User: The target is a bacterial Fic family protein, possibly a single domain of it: YYDGRGKPRIVDVKVGFTLCPSPTLVPILMEMFVELWNHELKKEDDAPYAQAYYLHNVFESIHPFIDGNGRTGRLLLNMFLMAKGVEPIVI

The starting minibinder is: MVEEIKERVEMIIKEIKKIIKTVKFSKERAEKFREYLKEEFKDDDEMLEIADELGEYVKLDPDAVKEVFERIFEVNIAKIHEKELKELQ

A model of the two together, with the target as the first chain:
Amino acid sequence: YYDGRGKPRIVDVKVGFTLCPSPTLVPILMEMFVELWNHELKKEDDAPYAQAYYLHNVFESIHPFIDGNGRTGRLLLNMFLMAKGVEPIVI
Amino acid sequence: MVEEIKERVEMIIKEIKKIIKTVKFSKERAEKFREYLKEEFKDDDEMLEIADELGEYVKLDPDAVKEVFERIFEVNIAKIHEKELKELQ
């Protein structure tokens, strides 16, 4: 695990207590994810790939499903890149 | 237990739809996203059909592309949900 100090509360929960949040917390955490998404989308920062990877990591830390989080996270990452007007990543 | 899983999945879909509504899509980038979908879901006939729809809407109505993205997430999440329910019995 890695240091979560100075990190968002979600990251601290992942590294400090469990790899994944309790399923009962997922809806609240997803609401927060939407707020983070909108915050990043409004930035005039021109580092969209770094922003997309940040949001991707937050989503994966929330880990809302028992399986398919990687696929869903990649869908979201590429959608953020498109929203910022840059090319999606095809892997 | 089953109801709790359903509520969680419904809330996750609801939040993702909020995200889709806030983004603007370009024709060129939607085509690149279609290429990504075909590779990611190459063994998923339902998702491949949706990817083809994306290519059609991108040519005709870029704003209608949002509905296609909603279906992409709904189909993806529905399959995860079905798997999760089977693991409970």

Where do they meet?

Model: Binder helices 1, 2 and 4 cover a largely hydrophobic target surface, including helical residues V26, M30, V34, L75, M79 and M82 and the loop from P64 to G68. Target R71, R74, D67 and E87 add charge. All structures and outcomes here are computed predictions, not measurements.

User: Binder K32 touches target P88, and binder F33 meets target N78 and M82. Would K32Y with F33Y leave predicted binding unaffected?

Model: No, predicted binding rises, and this variant becomes the parent, the design that later substitutions build on. Y32 lies against target E87 and P88, while Y33 keeps M82. Broader aromatic coverage may help, though neither substitution is tested alone.

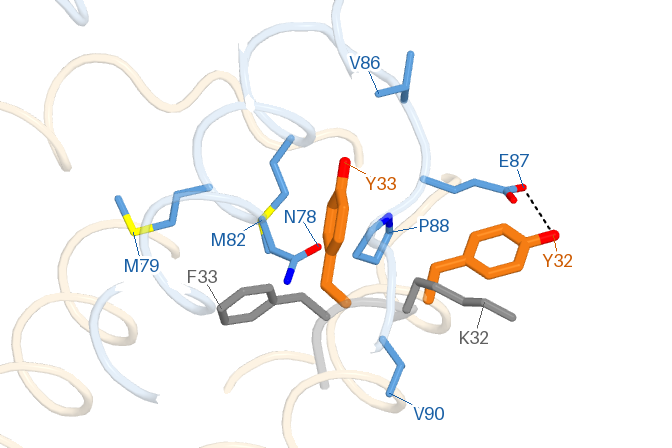
F33Y and K32Y near target M82, E87 and P88, with old side chains gray, new ones orange and target residues blue. The close-ups each come from a single predicted structure, whose polar contacts are dashed; the text counts only contacts that most of the models share.

User: Binder R29 touches target G85, and I80 rests against target F65 and G68. Is R29G with I80V predicted to bind weaker or stronger than the parent?

Model: Probably neither, as the predictions are roughly equal, so the parent stays. G29 only grazes target M82, and V80 loses F65. Binder T22 also switches its hydrogen bond from target W37 to N38, so small effects may cancel.

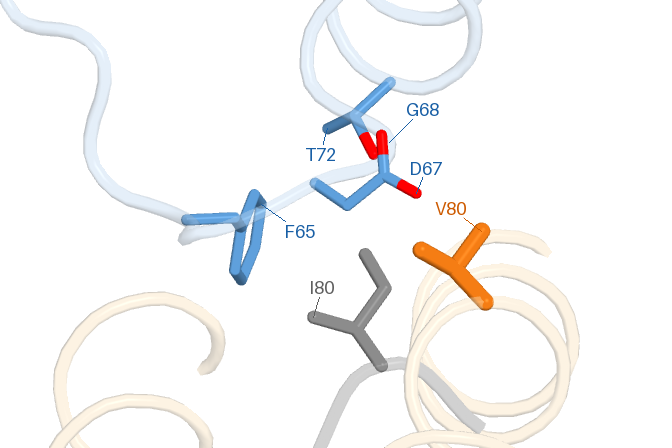
I80V beside target F65, D67 and G68.

User: Binder I12 contacts target V26, P64 and F65, and R29 still meets G85. Predict the outcome of I12T with R29N.

Model: Complex formation is predicted to be unaffected, and neither is kept. T12 retains target P64 and F65 and trades V26 for M30, while N29 hydrogen-bonds to the M82 backbone. Threonine's branched shape may stand in adequately for isoleucine.

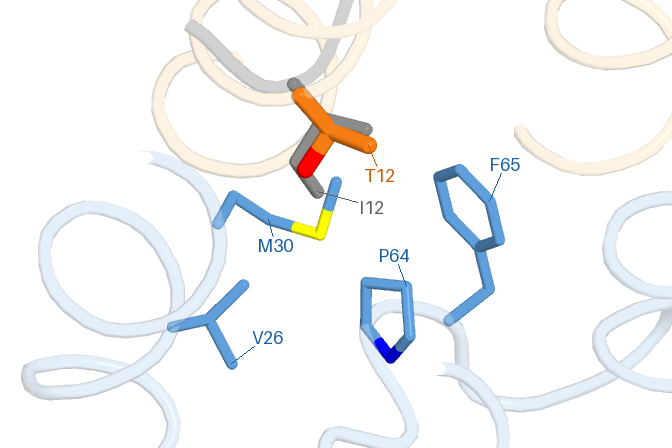
I12T among target V26, M30, P64 and F65.

User: Binder I19 nestles among target F33, V34, W37 and L76, and I80 against F65 and G68. Is I19V with I80Y an upgrade?

Model: No, a large predicted downgrade, and it is discarded. No reliable complex emerges. Valine may underfill the hydrophobic patch, or tyrosine may crowd the target loop.

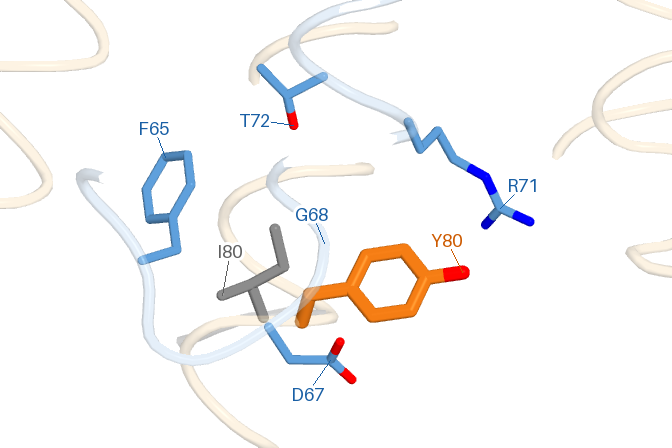
I80Y near target F65 and G68, with the variant overlaid on the parent's pose.

User: Binder R8 touches target V26 and hydrogen-bonds to the P64 backbone. R29 meets target G85, Y36 contacts R74, L75, N78 and P88, and E84 touches I66. Would R8Y, R29G, Y36W and E84N together leave predicted binding unaffected?

Model: No, predicted binding rises, making this the parent. Y8 keeps the old contacts and adds target P23. W36 has tyrosine's neighbours without its backbone hydrogen bonds, N84 keeps I66, and G29 contributes little contact. The larger rings may cover more hydrophobic surface, but the credit cannot be divided.

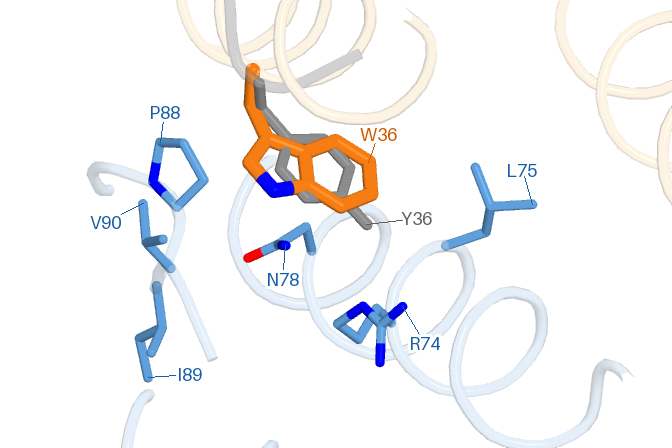
Y36W beside target R74, L75, N78 and P88.

User: Binder K18 grazes target V34, and F25 leans on target M82. Would K18H with F25A be expected to bind weaker or stronger?

Model: Most likely weaker, by the prediction, so both are dropped. H18 settles against V34 and A25 still reaches M82, but binder Y8 loses its packing against target P64. Alanine may cover the methionine less well than a ring does.

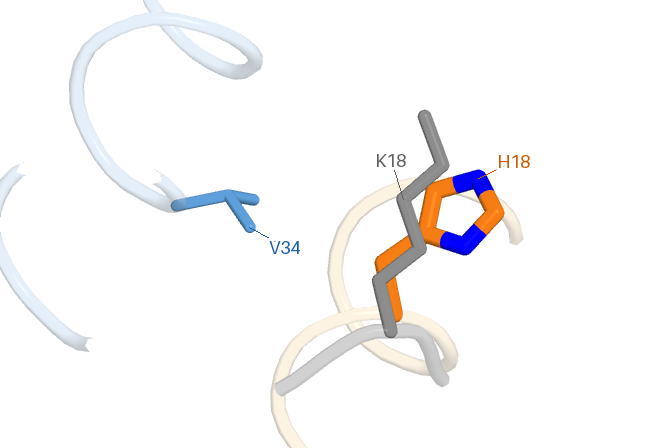
K18H next to target V34.

User: Binder I12 touches target P64 and F65, and Y32 touches target E87 and P88. Predict the outcome of I12V with Y32K.

Model: Predicted complex formation is about the same, and the parent stands. Both keep their neighbours, and K32 adds a salt bridge to target E87. A ring at 32 therefore seems unnecessary.

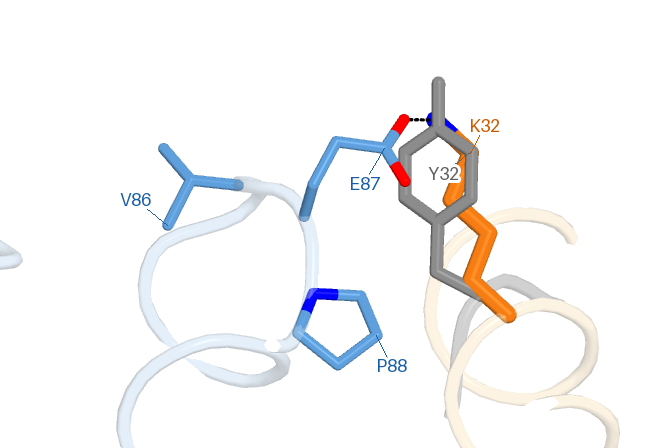
Y32K beside target E87 and P88.

User: Binder E15 contacts target M30 and E31, and F69 contacts target M79 and M82. Is E15N with F69L an upgrade?

Model: Yes, a predicted upgrade, and the new parent. N15 sits against M30 and V34, while L69 keeps both methionines. Removing a negative charge beside target E31 plausibly relieves repulsion, although F69L may contribute too.

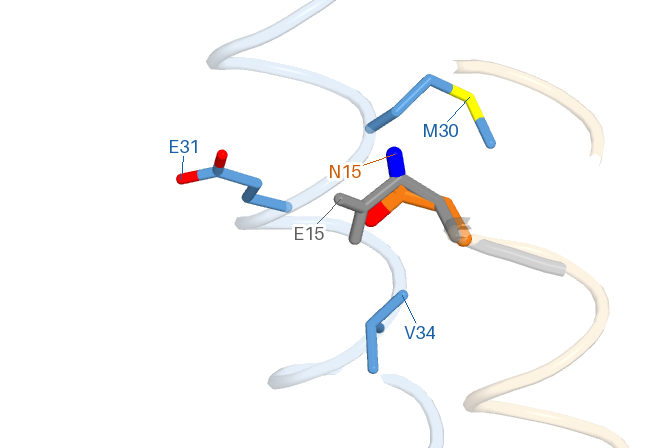
E15N near target M30, E31 and V34.

User: Binder Y32 now spans target V86, E87 and P88, and N84 touches target I66. Would Y32D with N84M leave predicted binding unaffected?

Model: No, predicted binding rises, and both are carried forward. D32 keeps P88 but puts a like charge near target E87, which does not explain a gain. M84 may be a better hydrophobic partner for I66, though it is not tested alone.

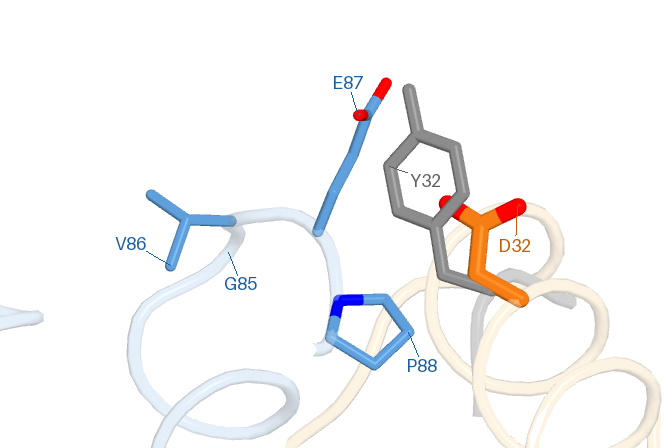
Y32D beside target V86, E87 and P88.

User: Binder A30 skims target M82, and I80 still meets F65 and G68. Is A30S with I80V predicted to bind weaker or stronger?

Model: It is predicted to be weaker, so the parent remains. S30 is just as peripheral, and V80 loses G68. A looser fit against the loop is possible, but I80V was tolerated alongside R29G, so serine or the altered background may matter.

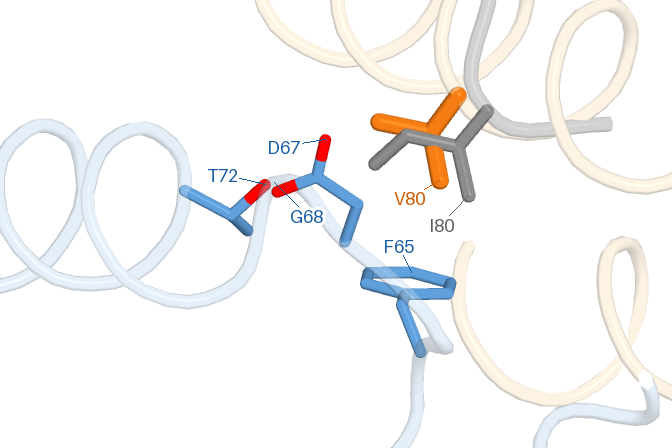
I80V near target F65 and G68.

User: Binder Y8 contacts target P23, V26 and P64, and I20 meets M79. Binder F73 covers target L75, L76 and M79, and M84 touches I66. Predict the outcome of Y8F, I20F, F73H and M84F together.

Model: Complex formation is predicted to be strongly disfavoured, and none is kept. The variant cannot be placed with confidence. Polar histidine may suit the hydrophobic centre poorly, or F20 may crowd it, and Y8F removes a possible hydrogen-bond donor. The cause is unresolved.

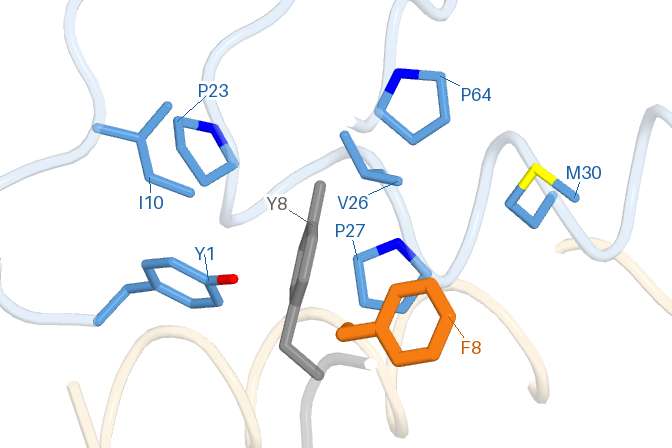
Y8F near target P23, V26 and P64, with the variant overlaid on the parent's pose.

User: Binder I12 touches target M30, P64 and F65, and K83 forms a salt bridge with target D67. Is I12V with K83R an upgrade?

Model: No, more of a predicted sidegrade, so the parent stays. V12 keeps only F65, and R83 preserves the salt bridge. Position 12 again seems tolerant, and either positive side chain appears to serve at 83.

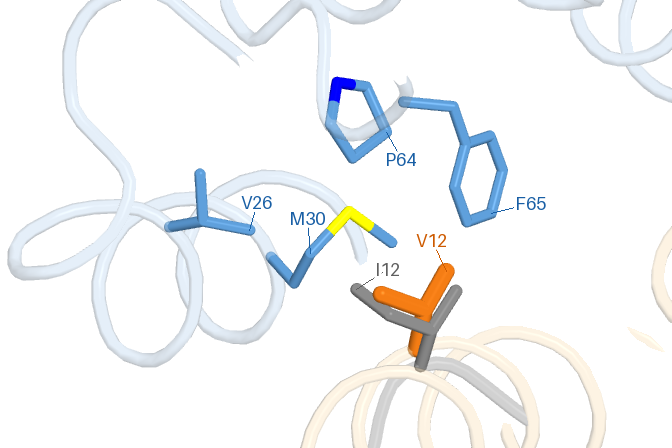
I12V among target M30, P64 and F65.

User: Binder T22 hydrogen-bonds to target W37, and V23 touches target M79. Would T22S with V23L leave predicted binding unaffected?

Model: Yes, essentially unaffected in the prediction, and neither is adopted. S22 loses the hydrogen bond and brushes target N38, while L23 adds A83. The extra packing may offset the loss.

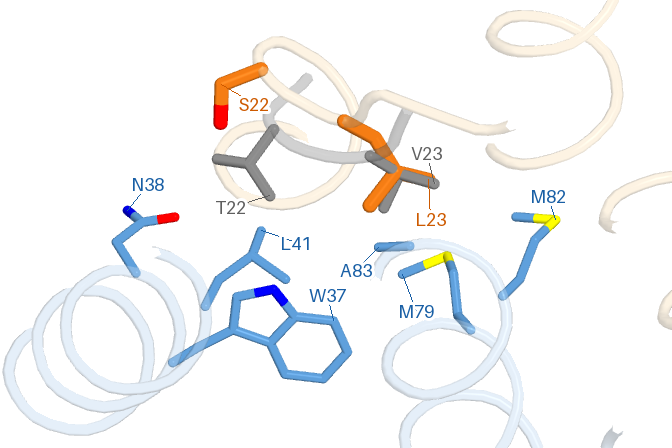
V23L and T22S near target W37, N38, M79 and A83.

User: Binder Y8 lies against target P23, V26 and P64, and M11 against V26, P27 and M30. Would Y8T with M11V be expected to bind weaker or stronger?

Model: Weaker, the prediction suggests, and both are set aside. T8 keeps only V26, losing the hydrogen bond to the P64 backbone, and V11 keeps only P27. These shorter side chains probably leave the patch underfilled.

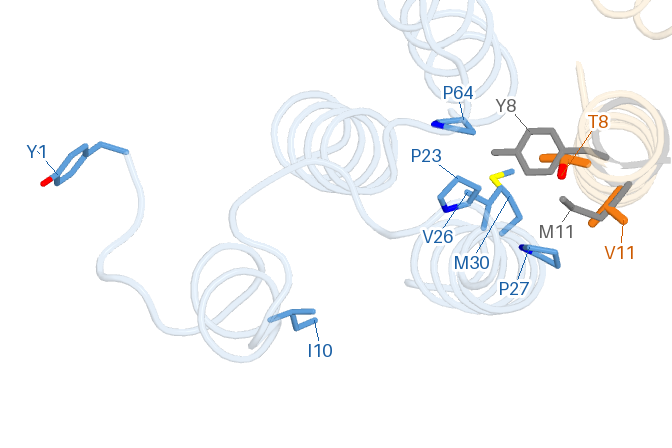
Y8T and M11V near target P23, V26, P27, M30 and P64.

User: With binder Y8 on that same patch and I80 against target F65 and G68, predict the outcome of Y8T with I80V.

Model: Complex formation is predicted to be disfavoured, so the parent holds. V80 keeps both neighbours, but T8 only skims P64. Both Y8T variants fare worse, which suggests that tyrosine's reach matters. Binder E87 also approaches the like-charged target D67.

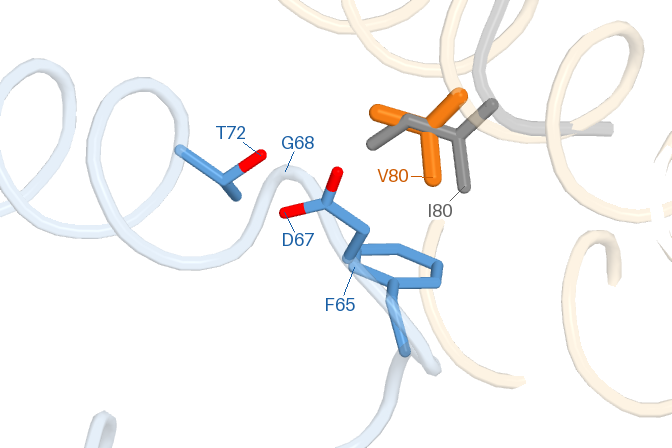
I80V beside target F65, D67 and G68.

User: Binder Y33 contacts target N78, M79 and M82 and hydrogen-bonds to the L75 backbone, while I77 touches target F65. Is Y33R with I77T an upgrade?

Model: No, a large predicted downgrade, with no dependable binding arrangement, and it is discarded. Both put more polar side chains against hydrophobic surface, so either could be responsible.

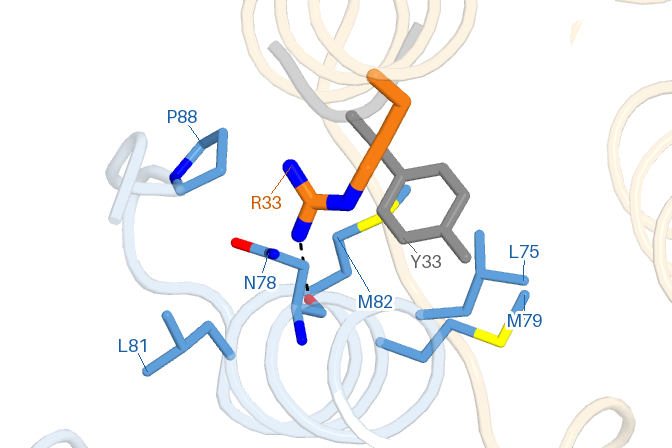
Y33R near target L75, N78, M79 and M82.

User: Which design is best overall?

Model: The parent carrying R8Y, E15N, R29G, K32D, F33Y, Y36W, F69L and E84M. It is predicted to bind far better than the start, with a confidently modelled interface. Its sequence is: MVEEIKEYVEMIIKNIKKIIKTVKFSKEGAEDYREWLKEEFKDDDEMLEIADELGEYVKLDPDAVKEVLERIFEVNIAKIHEKMLKELQ

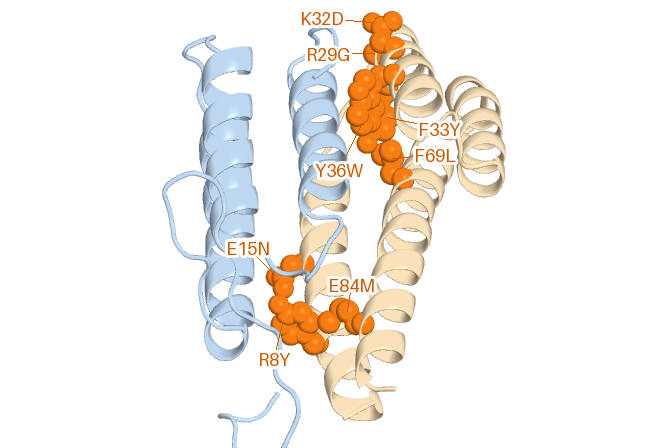
The whole final complex, with the target pale blue, the binder pale orange and side chains that differ from the start as orange spheres.

User: What does this target want from a binder?

Model: The predictions favour broad hydrophobic coverage. Binder Y33, W36 and F73 supply rings around target L75, N78 and M79, while I19 sits against target V34 and W37. Binder Y8 and M11 cover the patch around target V26, and I77, I80 and M84 line the loop at target F65 and I66. Binder E40, never varied, pairs with target R71 and R74, and a positive residue at 83 pairs with target D67. A neutral residue at binder 15 appears to suit the space beside target E31, while binder positions 12, 29 and 32 accept varied side chains.

The predictions argue against shortening binder 8, 11 or 25, making 33, 73 or 77 much more polar, or putting bulky rings at 20 or 80. Because substitutions always come in groups, each individual preference remains an inference.